A phenylalanine on a helix near the N-terminus stands out in this site on a VRR-NUC domain-containing protein from Acidaminococcaceae. Around it lie other hydrophobic side chains, scattered charges and a loop. The binder is a nanobody, and both chains are numbered sequentially rather than by an antibody scheme. All structures and binding effects here are computed, and none is measured.

Target sequence: MNKKDFLVTSGAMRSRKGNPETDIQNSVRDLLRADGWFVIRHQQGMGAHKGLSDLTALKDGETIYVEIKTPKGRLSEWQEIFKHDIEAHGGRYIVCRSVEDIYPVLTSISRLF

Starting nanobody: EVKLVESGGGLVQPGGSLRLSCAASGSISTFLIMGWYRQTPGKQRDLVADIDFGGKTRYGDSVKGRFTISRDNTKNTVYLQMNSLKPEDTAVYYCYGFSVRGRDYWGQGTQVTVSS

The two are predicted to dock like this:
């Protein structure tokens, strides 16, 4: 069984229809929760920190910040500043343009590698 | 404990169709990969098809174009639509799951028989 090659192969060769940003976010949240992360979904609006990621997840004292983008989406200026500030303070920031982009933090992937 | 439970197997004439279903039951577990393998007596289990959580699919060469795998992540269920069935598709079909935590799960198997 070559699970490693299957899981790391890009999904770019299949139709991208049916993977809107909301569906990617829900799938990423579900995978993180299944791997034991406590996941907070942020609601954007007035009073929110500028550039705040879509999700924050915590597990065993580690915090990650997850931004969901379309395949061609770019971080806004505020999101770039937020990413920089998080990483400068030892935080981990991950951009997901597909469900596969969250796979590296999952326990199953670390067991394959 | 998580169990994988197959359904939809049976006897069908050549050229016919079957739809296999496999649902995970028991405690909540999320599968990064779900899929189907098949085995004939005296041979190893062969990949028929699998599908990851994001919907990316892989098929064995002998079933491409005839079989379609899909999944419903909210139900922890995987399906295999088998069309244009041939006698060489006769086998025990096993549901397979690879969990987000890295464990392998196998169903008990369901017999598919393609015969006149």
């Amino acid at each position: 069984m070559n699970k490693k090659d299957f899981l790391v192969t890009s999904g770019a060769m299949r139709s991208r229809k049916g993977n809107p940003e909301t569906d990617i976010q829900n799938s990423v949240r579900d995978l993180l929760r299944a791997d034991g992360w406590f996941v907070i979904r942020h609601q954007q609006g007035m009073g929110a920190h500028k550039g705040l990621s879509d999700l924050t997840a915590l597990k065993d004292g580690e915090t990650i910040y997850v931004e969901i983008k379309t395949p061609k989406g770019r971080l806004s200026e505020w999101q770039e500043i937020f990413k920089h500030d998080i990483e400068a303070h030892g935080g981990r920031y991950i951009v997901c343009r597909s469900v596969e982009d969250i796979y590296p933090v999952l326990t199953s992937i670390s067991r394959l590698f | 404990e998580v169990k994988l439970v197959e359904s939809g197997g049976g006897l069908v004439q050549p050229g016919g169709s079957l739809r296999l279903s496999c649902a995970a039951s028991g405690s909540i577990s999320t599968f990064l990969i779900m899929g189907w393998y098949r085995q004939t007596p005296g041979k190893q289990r062969d990949l028929v098809a699998d599908i990851d959580f994001g919907g990316k699919t892989r098929y064995g060469d002998s079933v491409k174009g005839r079989f379609t795998i899909s999944r419903d992540n909210t139900k922890n269920t995987v399906y295999l639509q088998m069309n244009s069935l041939k006698p060489e598709d006769t086998a025990v079909y096993y549901c397979y799951g690879f969990s987000v935590r890295g464990r392998d799960y196998w169903g008990q198997g369901t017999q598919v028989t393609v015969s006149s």

Swaps are always in the binder, and each variant is built on and compared with the incumbent, the best design so far.

## Positions 50 and 55

In CDR2, D50 rests against target F6, and G55 grazes target R14. Is the predicted effect of D to G at position 50 with G to A at position 55 positive, negative or null?

Strongly negative, with no credible bound structure. Lost packing against F6 or a strained CDR2 backbone could be responsible, but the swaps cannot be separated.

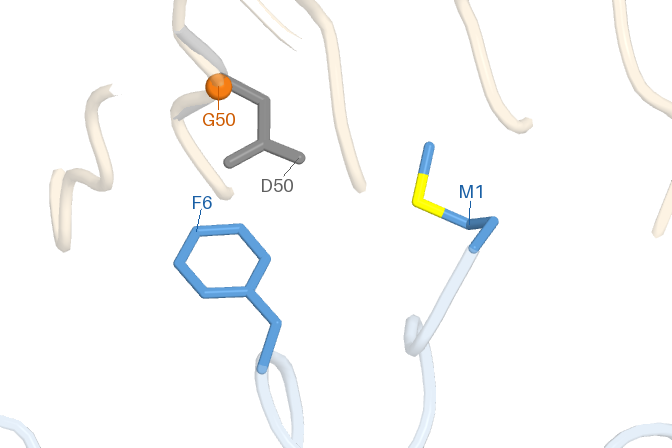
D to G at position 50, overlaid on the earlier pose near M1 and F6, with the old side chain gray, the new residue orange and target residues blue. Only one of the repeated predictions is pictured each time, with dashes for its possible hydrogen bonds; some don't hold up in repeat predictions, and the text doesn't count them.

## Position 100

V100 in CDR3 lies against target A34, D35 and L106, and its backbone hydrogen-bonds to S108. True or false: V to I at position 100 weakens predicted binding?

False; it improves, and this variant becomes the incumbent. I100 loses the S108 bonds but keeps its packing and reaches target L31. Elsewhere, binder K56 gains a salt bridge to target E100. The extra carbon probably fills hydrophobic space that valine leaves open.

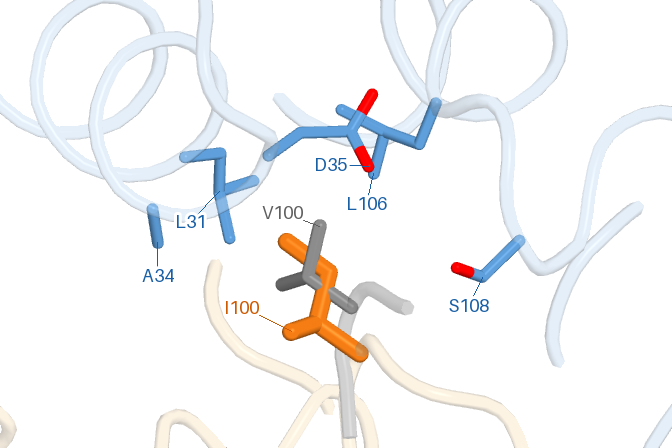
V to I at position 100, with target L31, A34, D35, L106 and S108.

## Position 98

F98 in CDR3 sits among target K3, L7, I109 and L112. What is the expected effect of F to L at position 98?

It is expected to diminish binding. L98 holds no lasting contact, and binder I33 loses target L7. Leucine is hydrophobic, but apparently too small to replace the ring.

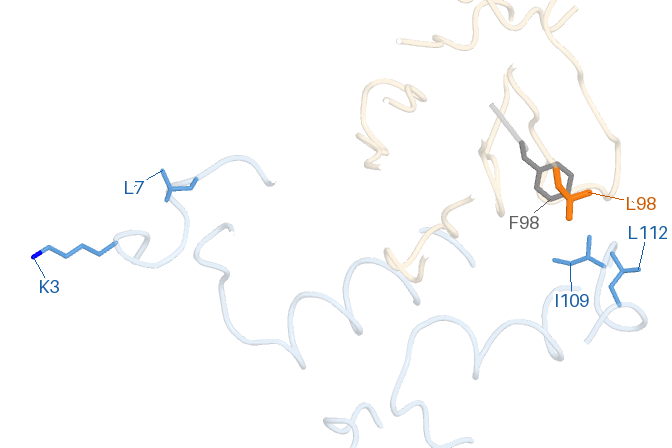
F to L at position 98, with target K3, L7, I109 and L112.

## Position 32

L32 in CDR1 touches target L31, Y103, L106 and I109. Is the modelled effect of L to I at position 32 positive, negative or null?

Positive, so the swap joins I100 in the incumbent. I32 keeps Y103 and I109, gives up L31 and L106, and picks up L7. The contacts alone do not explain the gain.

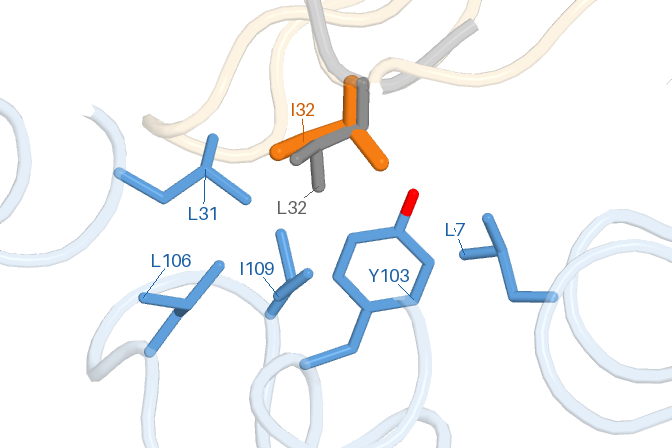
L to I at position 32, with target L7, L31, Y103, L106 and I109.

## Positions 51 and 102

I51 in CDR2 only brushes target F6, as G102 in CDR3 does S108 and I109. True or false: I to F at position 51 with G to Y at position 102 lowers predicted affinity?

True, and by a lot. No reliable complex emerges. Either new ring might crowd its own loop, and this pair cannot tell us which.

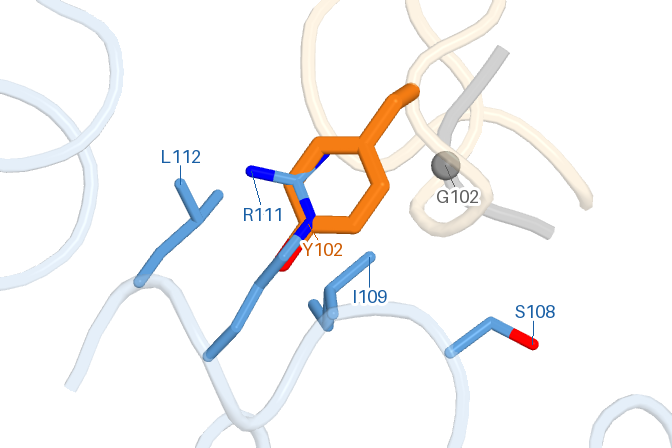
G to Y at position 102, overlaid on the earlier pose near target S108, I109, R111 and L112.

## Positions 50 and 55 again

Binder D50 still meets target F6, and G55 still skims R14. What should we expect from D to V at position 50 with G to W at position 55?

Binding is expected to strengthen, and both swaps enter the incumbent. V50 contacts target M1 and F6, while W55 lies against R16 and forms a backbone hydrogen bond with S15. Binder G54 gains a hydrogen bond to target R14, and framework Y37 one to the M1 backbone.

Valine plausibly suits these nonpolar neighbours better than a charged aspartate, and tryptophan offers arginine a broad face. Neither swap can take the credit alone.

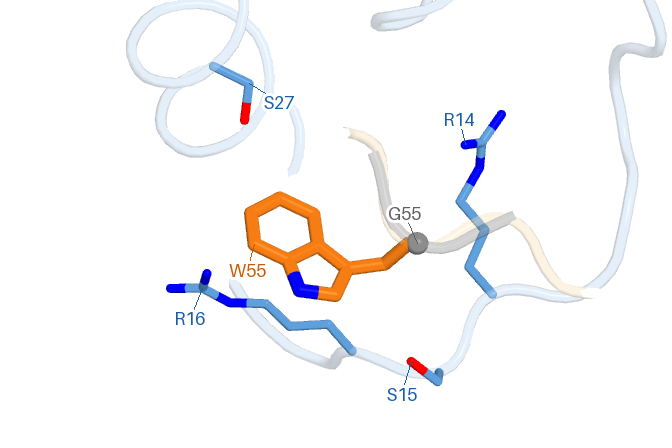
G to W at position 55, with target R14, S15, R16 and S27.

## Position 101

R101 in CDR3 makes only glancing contact with target S108. Is the computed effect of R to Q at position 101 positive, negative or null?

Essentially null, so the incumbent stays. Q101 is just as peripheral, suggesting that the charge here matters little. The bridge from binder K56 to target E100 also disappears without evident cost.

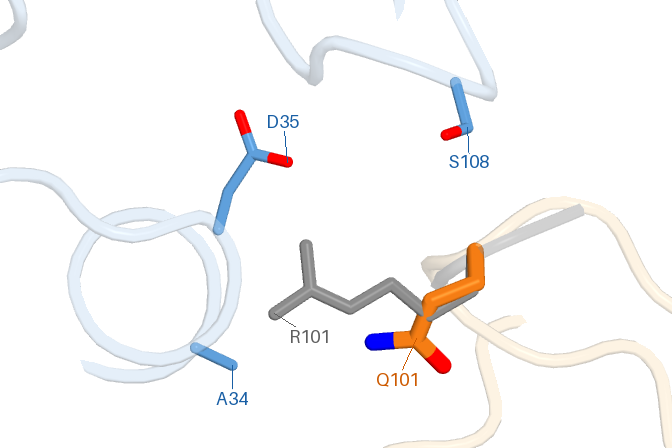
R to Q at position 101, with target A34, D35 and S108.

## Position 98 again

Binder F98 now contacts target K3, I109 and L112. True or false: F to D at position 98 leaves predicted binding weaker?

True, far weaker. D98 forms a salt bridge with K3 but abandons I109 and L112, and binder T57 loses its hydrogen bonds to target M13. An ion pair seems a poor trade for a ring covering hydrophobic surface.

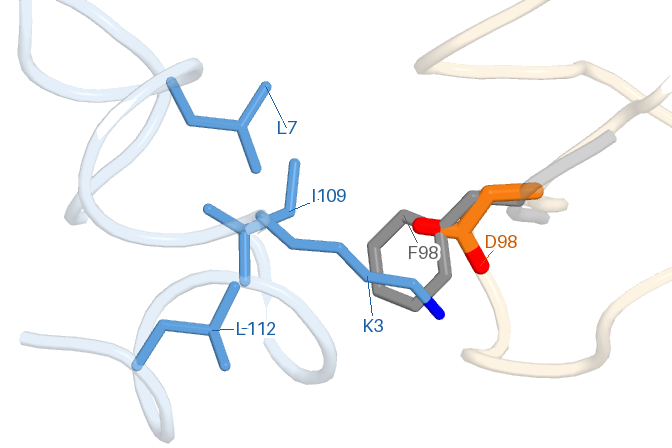
F to D at position 98, with target K3, L7, I109 and L112.

## Position 102

Binder G102 sits at the fringe of target S108 and I109. What is the expected effect of G to V at position 102?

It is expected to diminish binding sharply, leaving no convincing pose. CDR3 may need a backbone shape or a tight clearance that glycine allows, which would also fit the earlier tyrosine variant.

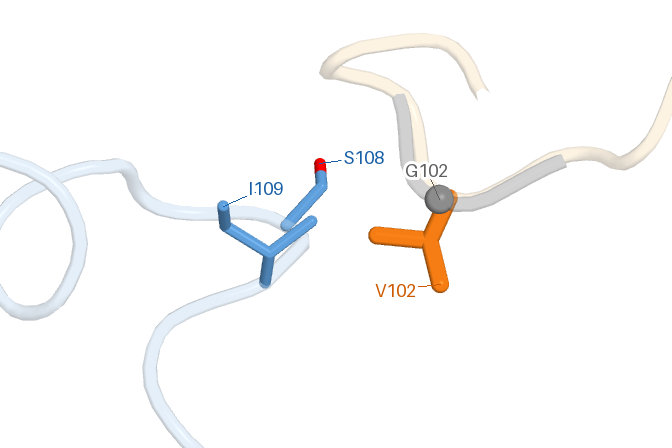
G to V at position 102, overlaid on the earlier pose near target S108 and I109.

## Position 57

T57 in CDR2 hydrogen-bonds to the backbone of target M13 and touches S15. Is the predicted effect of T to Y at position 57 positive, negative or null?

Negative. Y57 bonds to the backbone of target G11 instead and lies along G11, A12 and M13. Binder G54 and W55 lose their bonds to R14 and S15. The larger side chain appears to shift the pairing between CDR2 and the target loop.

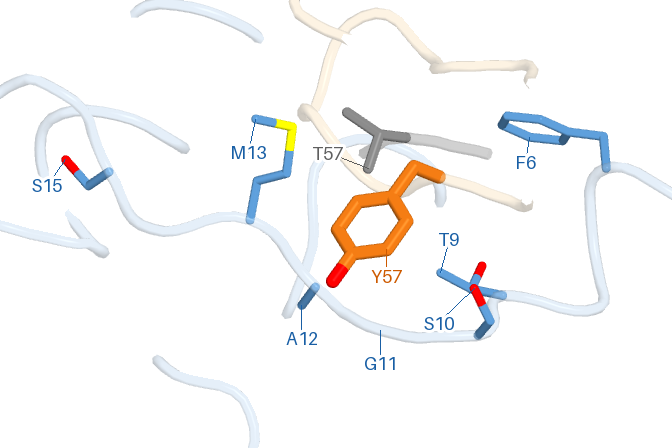
T to Y at position 57, with target F6, G11, A12, M13 and S15.

## Position 53

F53 in CDR2 presses against target S27, D30 and L31, and its backbone hydrogen-bonds to Y103. True or false: F to P at position 53 reduces modelled affinity?

True, drastically, and no dependable complex is found. Proline removes both the aromatic ring and the backbone NH, and it may also bend the loop.

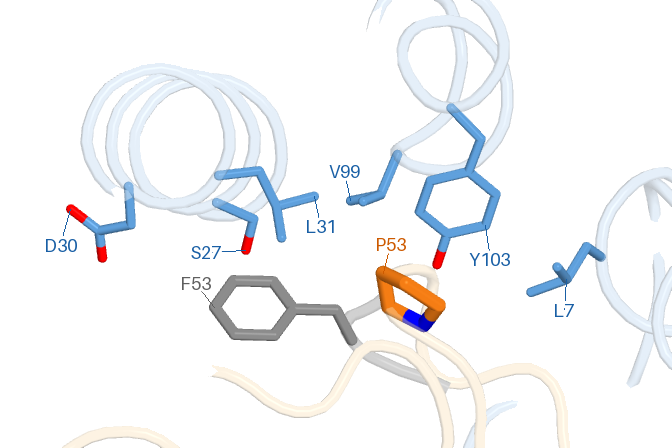
F to P at position 53, overlaid on the earlier pose near target S27, D30, L31 and Y103.

## Positions 32 and 58

Binder I32 now touches target Y103, and R58 in CDR2 flanks target F6. What do we expect from I to Y at position 32 with R to G at position 58?

Binding is expected to fall steeply. Y32 contacts L31, Y103, L106 and I109 and hydrogen-bonds to S108, but G58 scarcely reaches F6. Binder F53 loses its bond to Y103, and I100 loses L31. Crowding by tyrosine, uncovering of F6, or both could outweigh the added contacts.

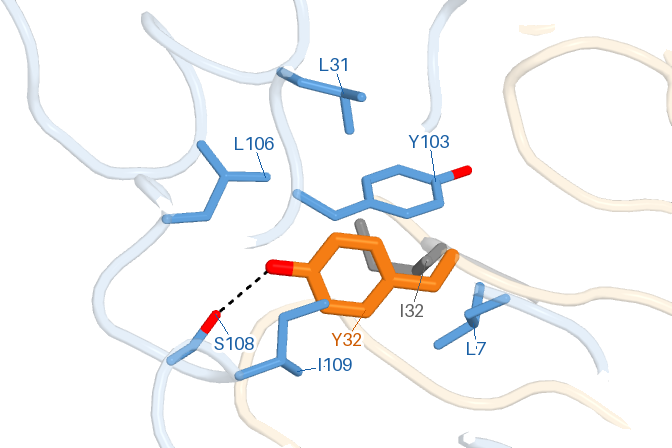
I to Y at position 32, with target L31, Y103, L106, S108 and I109.

## Position 51

Binder I51 has only faint contact with target F6 and S15. Is the computed effect of I to F at position 51, on its own, positive, negative or null?

Strongly negative, again without a credible pose. This position usually faces a nanobody's core, so a ring may distort the base of CDR2.

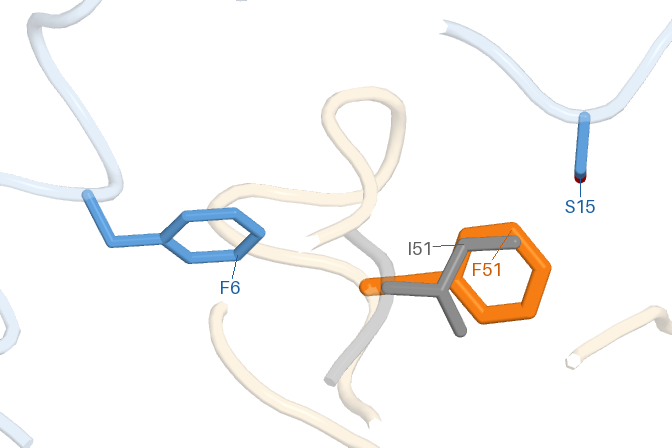
I to F at position 51, overlaid on the earlier pose near target F6 and S15.

## Positions 56 and 98

Binder K56 hydrogen-bonds to the backbone of target F6, L7 and T9, touches F6 and A12, and pairs with E100. Binder F98 meets K3, I109 and L112. True or false: K to R at position 56 with F to W at position 98 weakens predicted binding?

False; it is about the same, and the incumbent stands. R56 retains L7, A12 and the salt bridge but lets go of F6 and T9. W98 adds L7 and S108 to the old contacts. Both swaps preserve their chemistry, although a gain could be masking a loss.

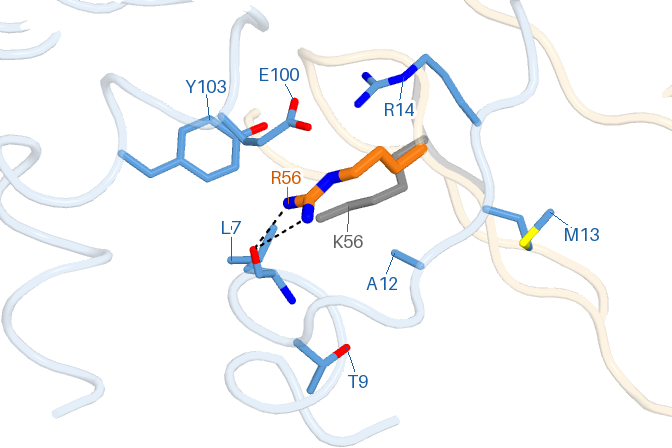
K to R at position 56, with target L7, T9, A12 and E100.

## Positions 33 and 53

I33 in CDR1 nestles against target M1, K3, F6 and L7, while binder F53 covers S27, D30 and L31. What is the expected effect of I to V at position 33 with F to M at position 53?

Much weaker binding is expected, and no trustworthy pose results. A shorter side chain at 33 or the missing ring at 53 could each loosen the fit.

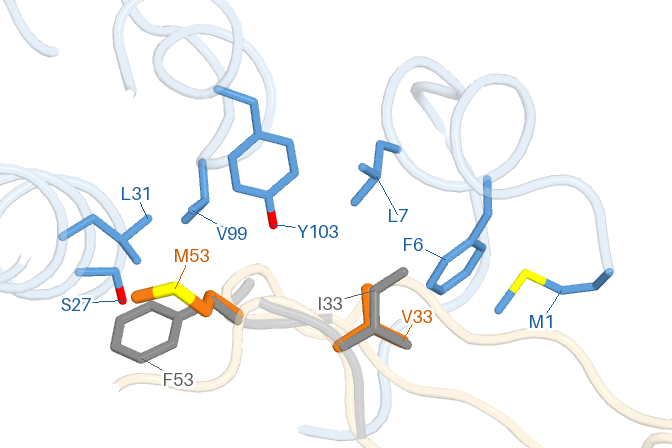
F to M at position 53 and I to V at position 33, overlaid on the earlier pose near target M1, F6, L7, S27 and L31.

## Positions 32 and 53

Binder I32 leans on target Y103, and F53 bonds to it while covering S27, D30 and L31. Is the predicted effect of I to L at position 32 with F to Y at position 53 positive, negative or null?

Roughly null, so neither swap is kept. L32 regains L31, L106 and I109. Y53 retains S27, L31 and the Y103 bond, exchanging D30 for V99. A ring with an added hydroxyl seems tolerated, though its effect is mixed with that of the reversion at 32.

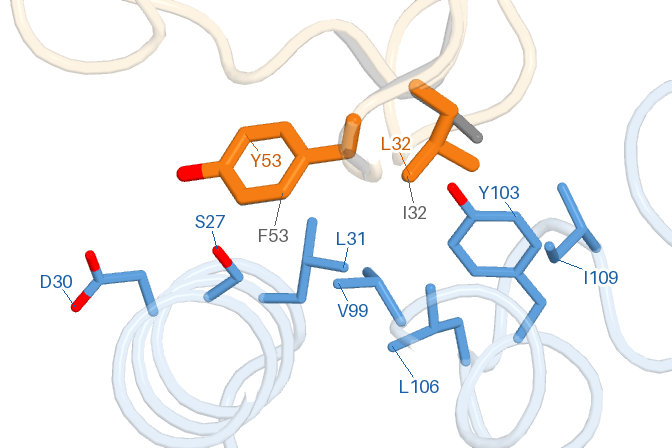
F to Y at position 53 and I to L at position 32, with target S27, D30, L31, V99, Y103, L106 and I109.

## What the target favors

The best design carries I32, V50, W55 and I100. It is predicted to bind far better than the start, with a confidently modelled interface.

Final nanobody: EVKLVESGGGLVQPGGSLRLSCAASGSISTFIIMGWYRQTPGKQRDLVAVIDFGWKTRYGDSVKGRFTISRDNTKNTVYLQMNSLKPEDTAVYYCYGFSIRGRDYWGQGTQVTVSS

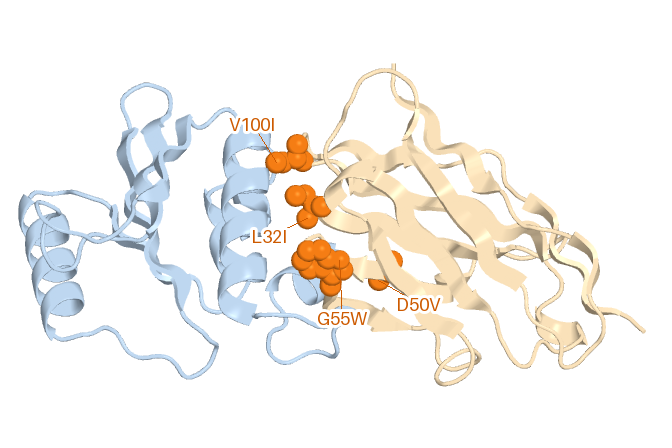
The final complex, with the target pale blue, the binder pale orange and the changed side chains as orange spheres.

The predictions favor hydrophobic cover for target M1, F6 and L7, supplied by binder I33 and V50, with R58 alongside F6. They favor isoleucine at binder positions 32 and 100, facing target Y103 and the L31 and L106 patch respectively. Large aromatic side chains suit position 53, against target S27 and L31, and position 98, against K3, I109 and L112.

Along the target loop, the favored arrangement has W55, tested only together with V50, against R16 and T57 bonding to the M13 backbone. A positive side chain at 56 reaches target backbone oxygens and E100, while binder D104, never varied, pairs with target K3.

The predictions disfavor leucine or aspartate at 98, proline at 53 and tyrosine at 57. They also warn against enlarging binder I51 or G102, which hardly touch the target but seem to hold the binding loops in shape.